# Designing an antibody Fv against a Bacillaceae regulatory protein

The target, a regulatory protein from Bacillaceae or possibly one domain of it: MEKFQTDTHLHMPDLLFVRFCEEEYKVNRGVYNTVEKWFYDQEVHNILQRREAILSFFLFVRTCQKSDGKIKFGHGGLTQLLKKFWCQYKVAQ

The starting Fv, with heavy (HC) and light (LC) chains each numbered sequentially: VH: QVQLQESGPGLVKPSETLSLTCAVSGHSISPSDLWGWIRQPPGRGLEWIGSIDFGFQTFTNPSLKSRATISVDTSKNQFSLKLNSVTAADTAVYYCARINVRYFSLDYWGQGTLVTVSS VL: DIQLTQSPSFLSASVGDRVTIICRASQGIKNELAWYQQKPGKAPKLLIYAASSLQSGVPSRFSGSGSGTEFTLTISSLQPEDFATYYCQQGYSIELTFGQGTKVEIK

Predicted complex (target, then binder):
Amino acid sequence: MEKFQTDTHLHMPDLLFVRFCEEEYKVNRGVYNTVEKWFYDQEVHNILQRREAILSFFLFVRTCQKSDGKIKFGHGGLTQLLKKFWCQYKVAQ
Amino acid sequence: QVQLQESGPGLVKPSETLSLTCAVSGHSISPSDLWGWIRQPPGRGLEWIGSIDFGFQTFTNPSLKSRATISVDTSKNQFSLKLNSVTAADTAVYYCARINVRYFSLDYWGQGTLVTVSS
Amino acid sequence: DIQLTQSPSFLSASVGDRVTIICRASQGIKNELAWYQQKPGKAPKLLIYAASSLQSGVPSRFSGSGSGTEFTLTISSLQPEDFATYYCQQGYSIELTFGQGTKVEIK
Repeated sequence: MEKFQTDTHLHMPDLLFVRFCEEEYKVNRGVYNTVEKWFYDQEVHNILQRREAILSFFLFVRTCQKSDGKIKFGHGGLTQLLKKFWCQYKVAQ
Repeated sequence: QVQLQESGPGLVKPSETLSLTCAVSGHSISPSDLWGWIRQPPGRGLEWIGSIDFGFQTFTNPSLKSRATISVDTSKNQFSLKLNSVTAADTAVYYCARINVRYFSLDYWGQGTLVTVSS
Repeated sequence: DIQLTQSPSFLSASVGDRVTIICRASQGIKNELAWYQQKPGKAPKLLIYAASSLQSGVPSRFSGSGSGTEFTLTISSLQPEDFATYYCQQGYSIELTFGQGTKVEIK
């Protein structure tokens, strides 16, 4: 049974998923690890649910950056972006 | 293979609301996807109406002055467009599409559905 | 918003001709430009993304080039199935915009 494109990425071996995120969203390993840990700490313990949250977060940041080019990773604003995303994402679930 | 199919009334009266639904097959809609609506008046060019990243961010063409609302129903694997207060200027072929999240190109399109606004 | 202007709006050509269509952006959009082909009564079909990357399943006679504000779609040897209208589209901003189109017709 073919899963959809998003499902295909969610089922990758761990290393391949991390590399996909790094390449697709141009984030380094440190950013990825921080984001993954953050969602785990929000009680997103199911690996597939956590990966979906991670991908959704990176898309959220990208669309924010297209609206406001001053938004960047690595400026200490990552936690603020995660909190803003999470408020919206929880409601959408 | 992702496939998209528009559906909805082909005739809408002026001042009423245009409602369309895009059924997605071959792919489960998720918060990490980006979906859009595009329209094309007969004999004219393409106009982006808006996009949605599953339920928590929507982006709409400012020229539509907030008349457009885009929503998602994951239980039906569908996303929808509502366009309020239509006039004859809203007569067009309406397309739904998937927006590639890396390149923001429209890699899959529905076949399109003509909506005529007339009394 | 970012306006895209295509040149020419209309082009008459023969099978075998080399066809060049230009898309000019009102501001720099890096390489975030796509090209589409549309035949009457059909949905647009993606040809080129990221200015120069060929979409899977698109014949190699189609190519794209450019960056910043000026972009080109080239068809190296026009075939009968290539008579269509071509659109450029920018994805640099969240507000997607399209060029006005270039209709390629039989001479």

All structures and binding outcomes here are computed predictions, with no measured affinities behind them.

## What does HC F56Q do to the starting design?

The variant is predicted to bind much worse. HC Phe56, in CDR-H2, nestles among the target's helical residues Phe60, Phe85, Gln88 and Tyr89. With glutamine there, no reliable bound arrangement emerges. A polar amide is probably a poor substitute for a ring in such aromatic surroundings.

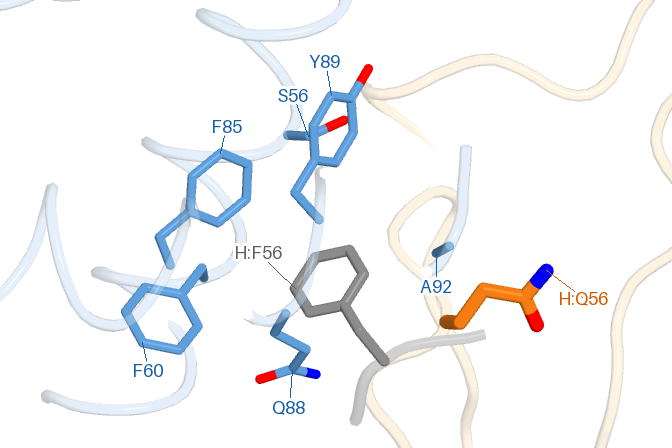
HC F56Q near target Phe60, Phe85, Gln88 and Tyr89, with the old side chain gray, the new one orange and target residues blue. Here and below, any dashes link polar atoms that lie close in one sampled model; a bond that most other predictions lack is treated as absent in the text.

## How does HC F56L + HC F104W fare?

Predicted binding is far worse than for the starting design, still the incumbent. Leucine keeps HC position 56 hydrophobic but removes its ring. Tryptophan enlarges HC Phe104, a CDR-H3 residue lying against target Arg62 and Lys66. The complex cannot be modelled with confidence, and either replacement could be responsible.

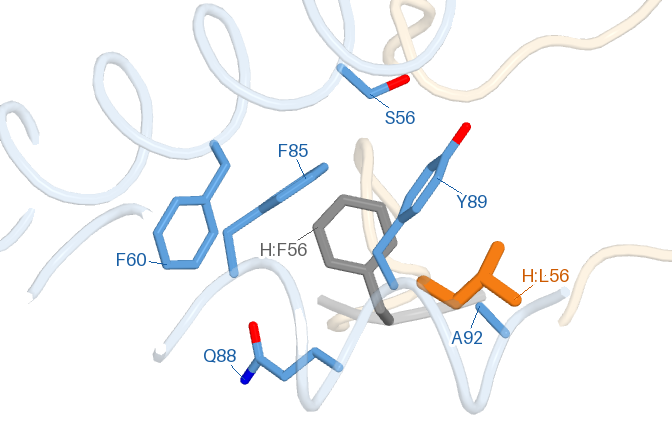
HC F56L, laid onto the earlier design's pose, near target Phe60, Phe85, Gln88 and Tyr89.

## What happens with LC G91W?

This round gives a design predicted to bind much worse. LC Gly91, in CDR-L3, hydrogen-bonds to target Lys66 through its backbone, whereas the tryptophan variant has no dependable placement on the target. Adding a large side chain where there was none may distort the loop that presents this backbone.

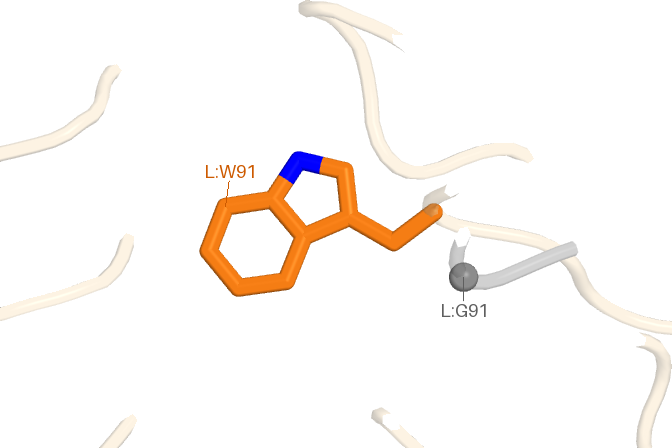
LC G91W, laid onto the earlier design's pose, with no target residue close enough to be drawn.

## Where does LC I94S lead?

It leads to far worse predicted binding. LC Ile94, also in CDR-L3, rests its branched hydrocarbon against target Thr63. Serine is smaller and polar, and the docking becomes uncertain with it. The shape and nonpolar surface of isoleucine seem to matter here.

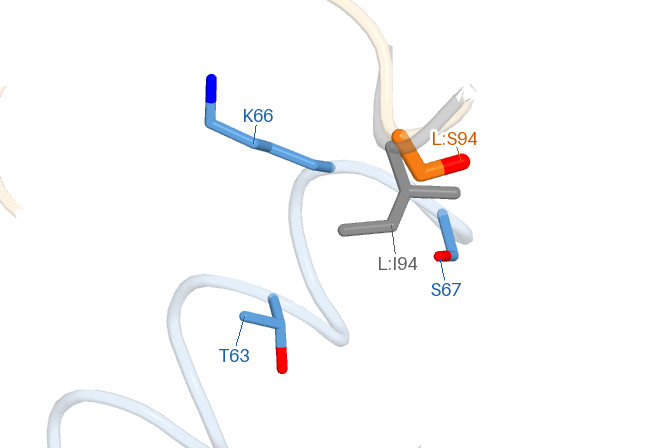
LC I94S beside target Thr63, Lys66 and Ser67.

## What is the effect of HC R98K?

The design is predicted to bind better and becomes the incumbent, so later rounds carry HC Lys98. Neither arginine nor lysine makes a lasting target contact from this position at the base of CDR-H3, so contacts do not explain the gain. Lysine keeps the positive charge with a slimmer tip, which might let the loop settle differently.

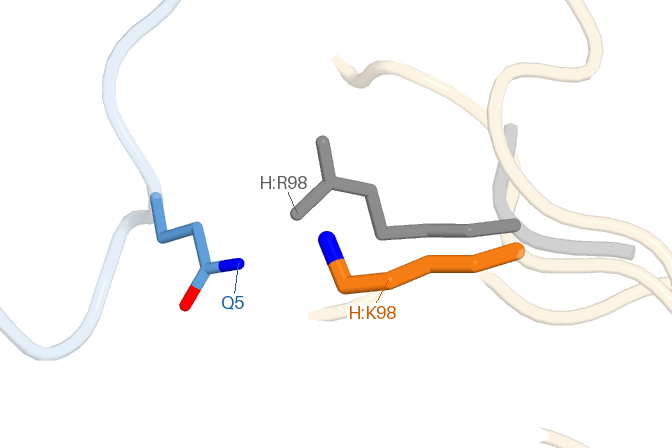
HC R98K, shown with target Gln5.

## What comes of LC S93P?

Against the new incumbent, it is predicted to bind much worse. LC Ser93 only grazes target Lys66, yet proline leaves the binding geometry unresolved. Proline restricts the backbone and removes an amide hydrogen, so it may disturb CDR-L3 between the contacting residues LC Gly91 and LC Ile94.

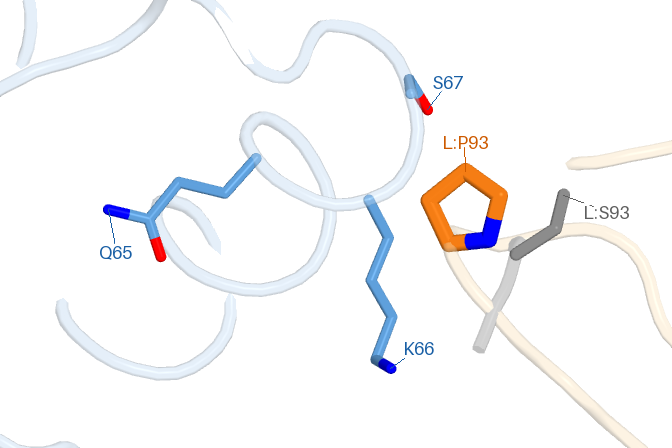
LC S93P, laid onto the earlier design's pose, near target Gln65, Lys66 and Ser67.

## How does HC F54P turn out?

Far worse binding is predicted. HC Phe54 makes only a glancing contact with target Gln93, and losing that hardly explains why no credible complex appears. More plausibly, proline reshapes CDR-H2 or removes a ring that supports it, displacing nearby HC Phe56.

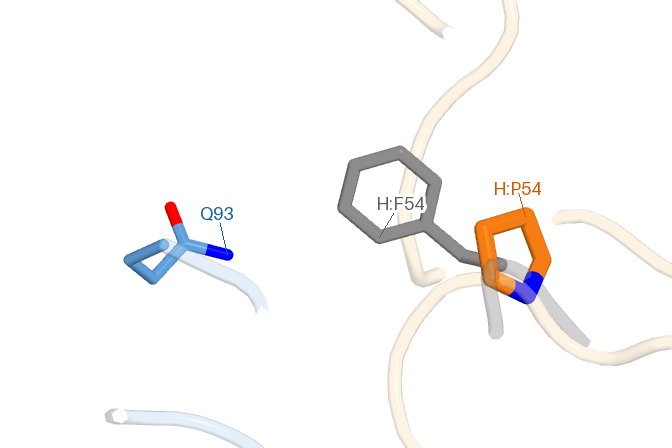
HC F54P, laid onto the earlier design's pose, beside target Gln93.

## What does HC F104H change?

It makes predicted binding much worse. The ring of HC Phe104 meets target Arg62 and Lys66, whose long side chains and positive tips can pair well with an aromatic face. Histidine is smaller, more polar and sometimes positive itself. That may suit these neighbours poorly, and the variant yields no trustworthy model of the complex.

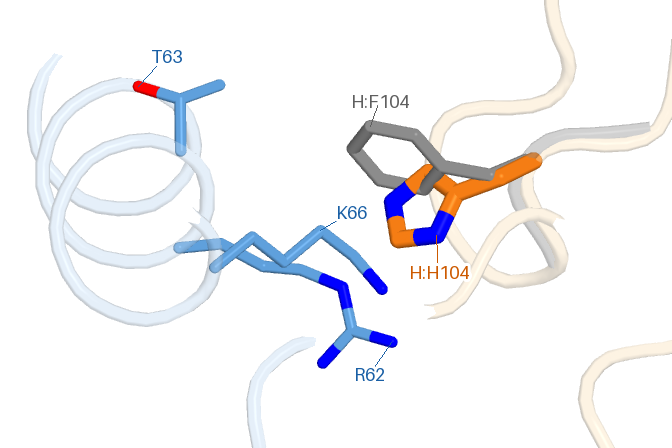
HC F104H, laid onto the earlier design's pose, near target Arg62, Thr63 and Lys66.

## What follows from HC S30D?

The variant is predicted to bind far worse than the incumbent. HC Ser30, in CDR-H1, brushes target Glu52. Aspartate would put one negative charge near another, and repulsion is a reasonable guess, although the variant's position is too uncertain to confirm it.

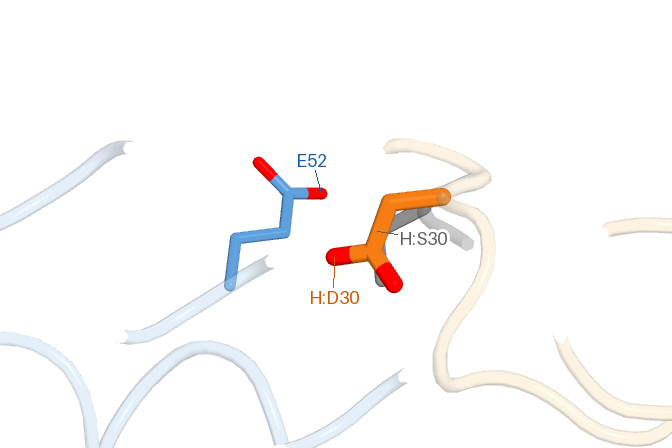
HC S30D, laid onto the earlier design's pose, beside target Glu52.

## How does HC F104L + LC Y49F compare?

This pair is predicted to bind much worse, with no well-defined docking. Leucine removes the HC ring that lies against target Arg62 and Lys66. The other replacement takes a hydroxyl from LC Tyr49, a framework residue without persistent target contact. The ring is the likelier cause, since every variant lacking HC Phe104 has fared poorly, but this round cannot separate the two.

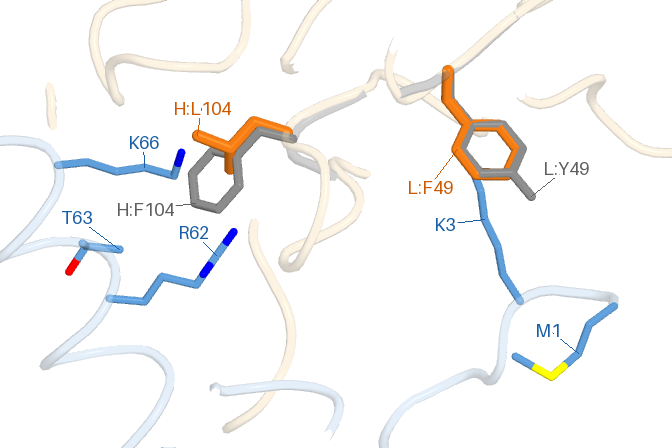
HC F104L + LC Y49F, laid onto the earlier design's pose, with target Met1, Lys3, Arg62, Thr63 and Lys66.

## What is the result of HC F59A?

Predicted binding becomes far worse. HC Phe59, in CDR-H2, covers target Thr63, the same residue that LC Ile94 touches. Alanine cuts the side chain back to a methyl group, and the Fv no longer finds a convincing position. Both chains may need to supply nonpolar surface around this threonine.

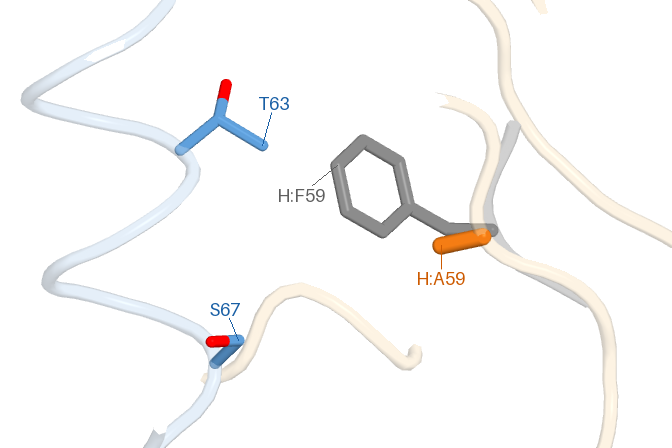
HC F59A near target Thr63 and Ser67.

## What does HC D53A + HC R102F bring?

The pair is predicted to bind much better, and both replacements join HC Lys98 in the incumbent.

In CDR-H3, HC Arg102 lies against target Glu24, forms a salt bridge with it and makes a backbone hydrogen bond to target Arg62. Phenylalanine gives up the Glu24 contacts and instead presses against target Tyr25, Lys26 and Arg62. It keeps the backbone bond and adds another to target Lys66. In CDR-H2, HC position 53 only skims target Leu59, whether it holds aspartate or alanine.

The Fv also shifts on the target. HC Ser32 gains contact with target Ser56, while HC Leu34 and HC Phe56 both reach target Leu59. In exchange, HC Phe56 leaves target Tyr89, and HC Gln57 loses its contact with target Phe60 and its hydrogen bond to target Thr63.

The new ring may fit better than arginine, and removing a charge near Leu59 may let hydrophobic groups close around it. Neither replacement is tested alone, so the credit belongs to the pair.

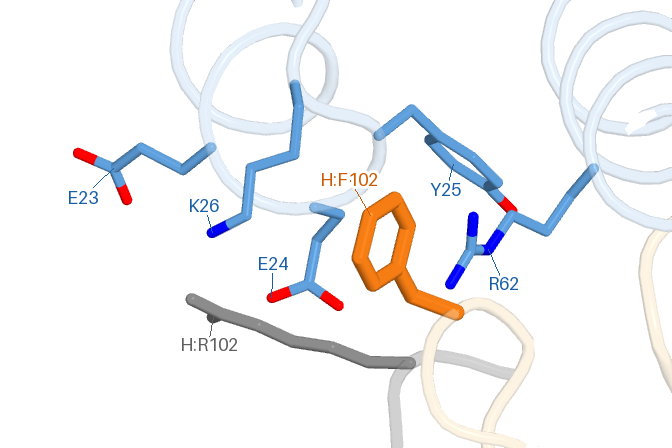
HC R102F among target Glu23, Glu24, Tyr25, Lys26 and Arg62.

## Where does HC G26A + LC I94Y leave the design?

It leaves it predicted to bind far worse than the incumbent. In CDR-H1, HC Gly26 lightly touches target Phe4 and Gln5, while alanine keeps no regular contact. LC Ile94 now meets target Thr63 and Lys66, but tyrosine sits against Lys66 and Ser67 instead. Losing the Thr63 contact would fit the earlier serine result, though reduced flexibility at HC position 26 could also contribute.

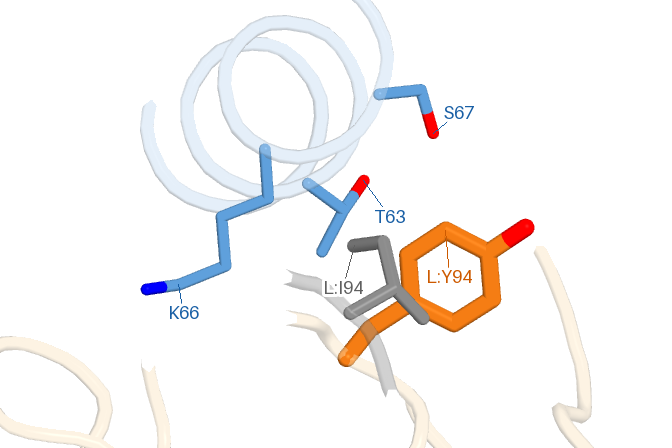
LC I94Y beside target Thr63, Lys66 and Ser67.

## What happens with LC G91R?

Much worse binding is predicted, and the complex has no reliable geometry. Arginine brings bulk and positive charge to the position whose backbone bonds to target Lys66. Charge repulsion is possible, but neutral tryptophan also fares badly here, so crowding or a need for glycine's flexibility better explains both results.

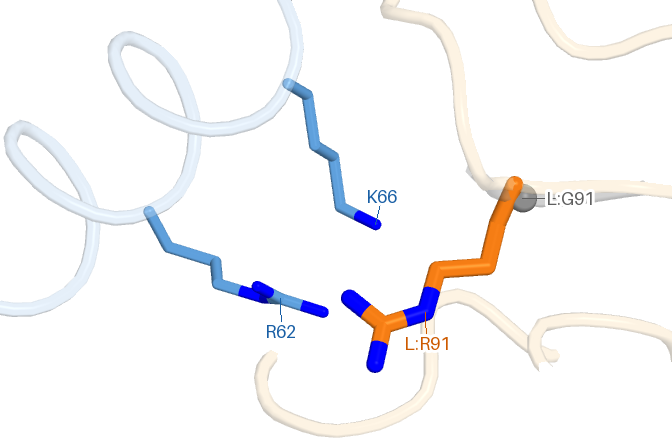
LC G91R, laid onto the earlier design's pose, near target Arg62 and Lys66.

## How does HC P31S fare?

It is predicted to bind worse, so the incumbent stays. HC Pro31, in CDR-H1, sits against target Glu52 and Tyr89. Serine still touches Tyr89 and hydrogen-bonds to all of target Glu52, Ser56 and Tyr89, with backbone bonds to the first two. HC Phe102 also gains contact with target Glu24.

However, packing is lost between HC Ser32 and target Ser56, HC Leu34 and target Leu59, and HC Val101 and target Tyr25. Proline's rigidity may preserve a close fit that is worth more than the added hydrogen bonds.

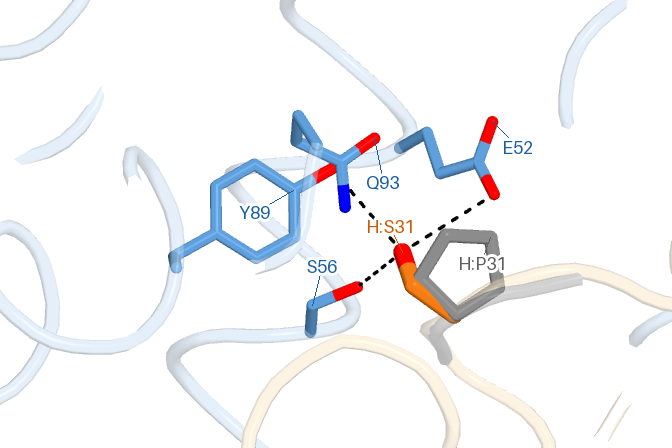
HC P31S near target Glu52, Ser56, Tyr89 and Gln93.

## Which design comes out on top?

The best design carries HC D53A + HC R98K + HC R102F. It is predicted to bind much better than the start, and its modelled interface is moderately confident.

Its sequence is: VH: QVQLQESGPGLVKPSETLSLTCAVSGHSISPSDLWGWIRQPPGRGLEWIGSIAFGFQTFTNPSLKSRATISVDTSKNQFSLKLNSVTAADTAVYYCAKINVFYFSLDYWGQGTLVTVSS VL: DIQLTQSPSFLSASVGDRVTIICRASQGIKNELAWYQQKPGKAPKLLIYAASSLQSGVPSRFSGSGSGTEFTLTISSLQPEDFATYYCQQGYSIELTFGQGTKVEIK

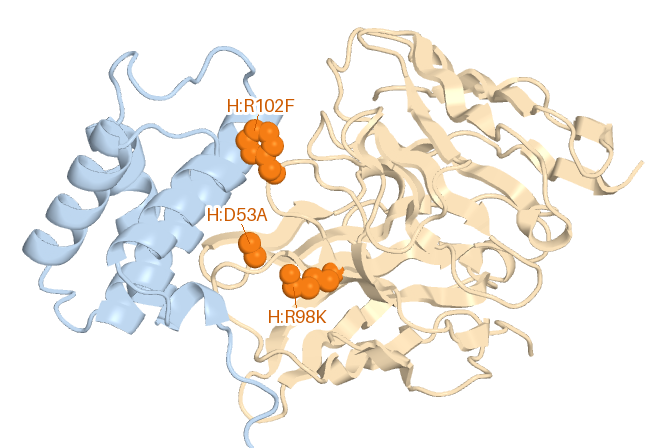
The whole final complex, with the target pale blue, the binder pale orange and side chains that differ from the start as orange spheres.

## What does this target want from a binder?

The predictions favor close, largely nonpolar packing against the target's helices. HC Phe56 supplies an aromatic ring to target Leu59, Phe60, Thr63, Phe85 and Gln88. HC Leu34 and HC Val101 add aliphatic cover for Leu59, while HC Phe59 and LC Ile94 enclose Thr63. Rigid HC Pro31 is preferred to serine beside target Glu52 and Tyr89.

Around target Arg62 and Lys66, the favored design combines the rings of HC Phe102 and HC Phe104 with salt bridges from LC Glu32 and backbone hydrogen bonds from HC Phe102 and LC Gly91. HC Phe102 is supported only in combination with HC Ala53, and HC Lys98 appears to help indirectly.

The predictions argue against polar replacements for HC Phe56, HC Phe104 or LC Ile94, trimming HC Phe59, large side chains at LC position 91, proline at HC position 54 or LC position 93, and negative charge at HC position 30. They also caution against trading snug packing for extra hydrogen bonds.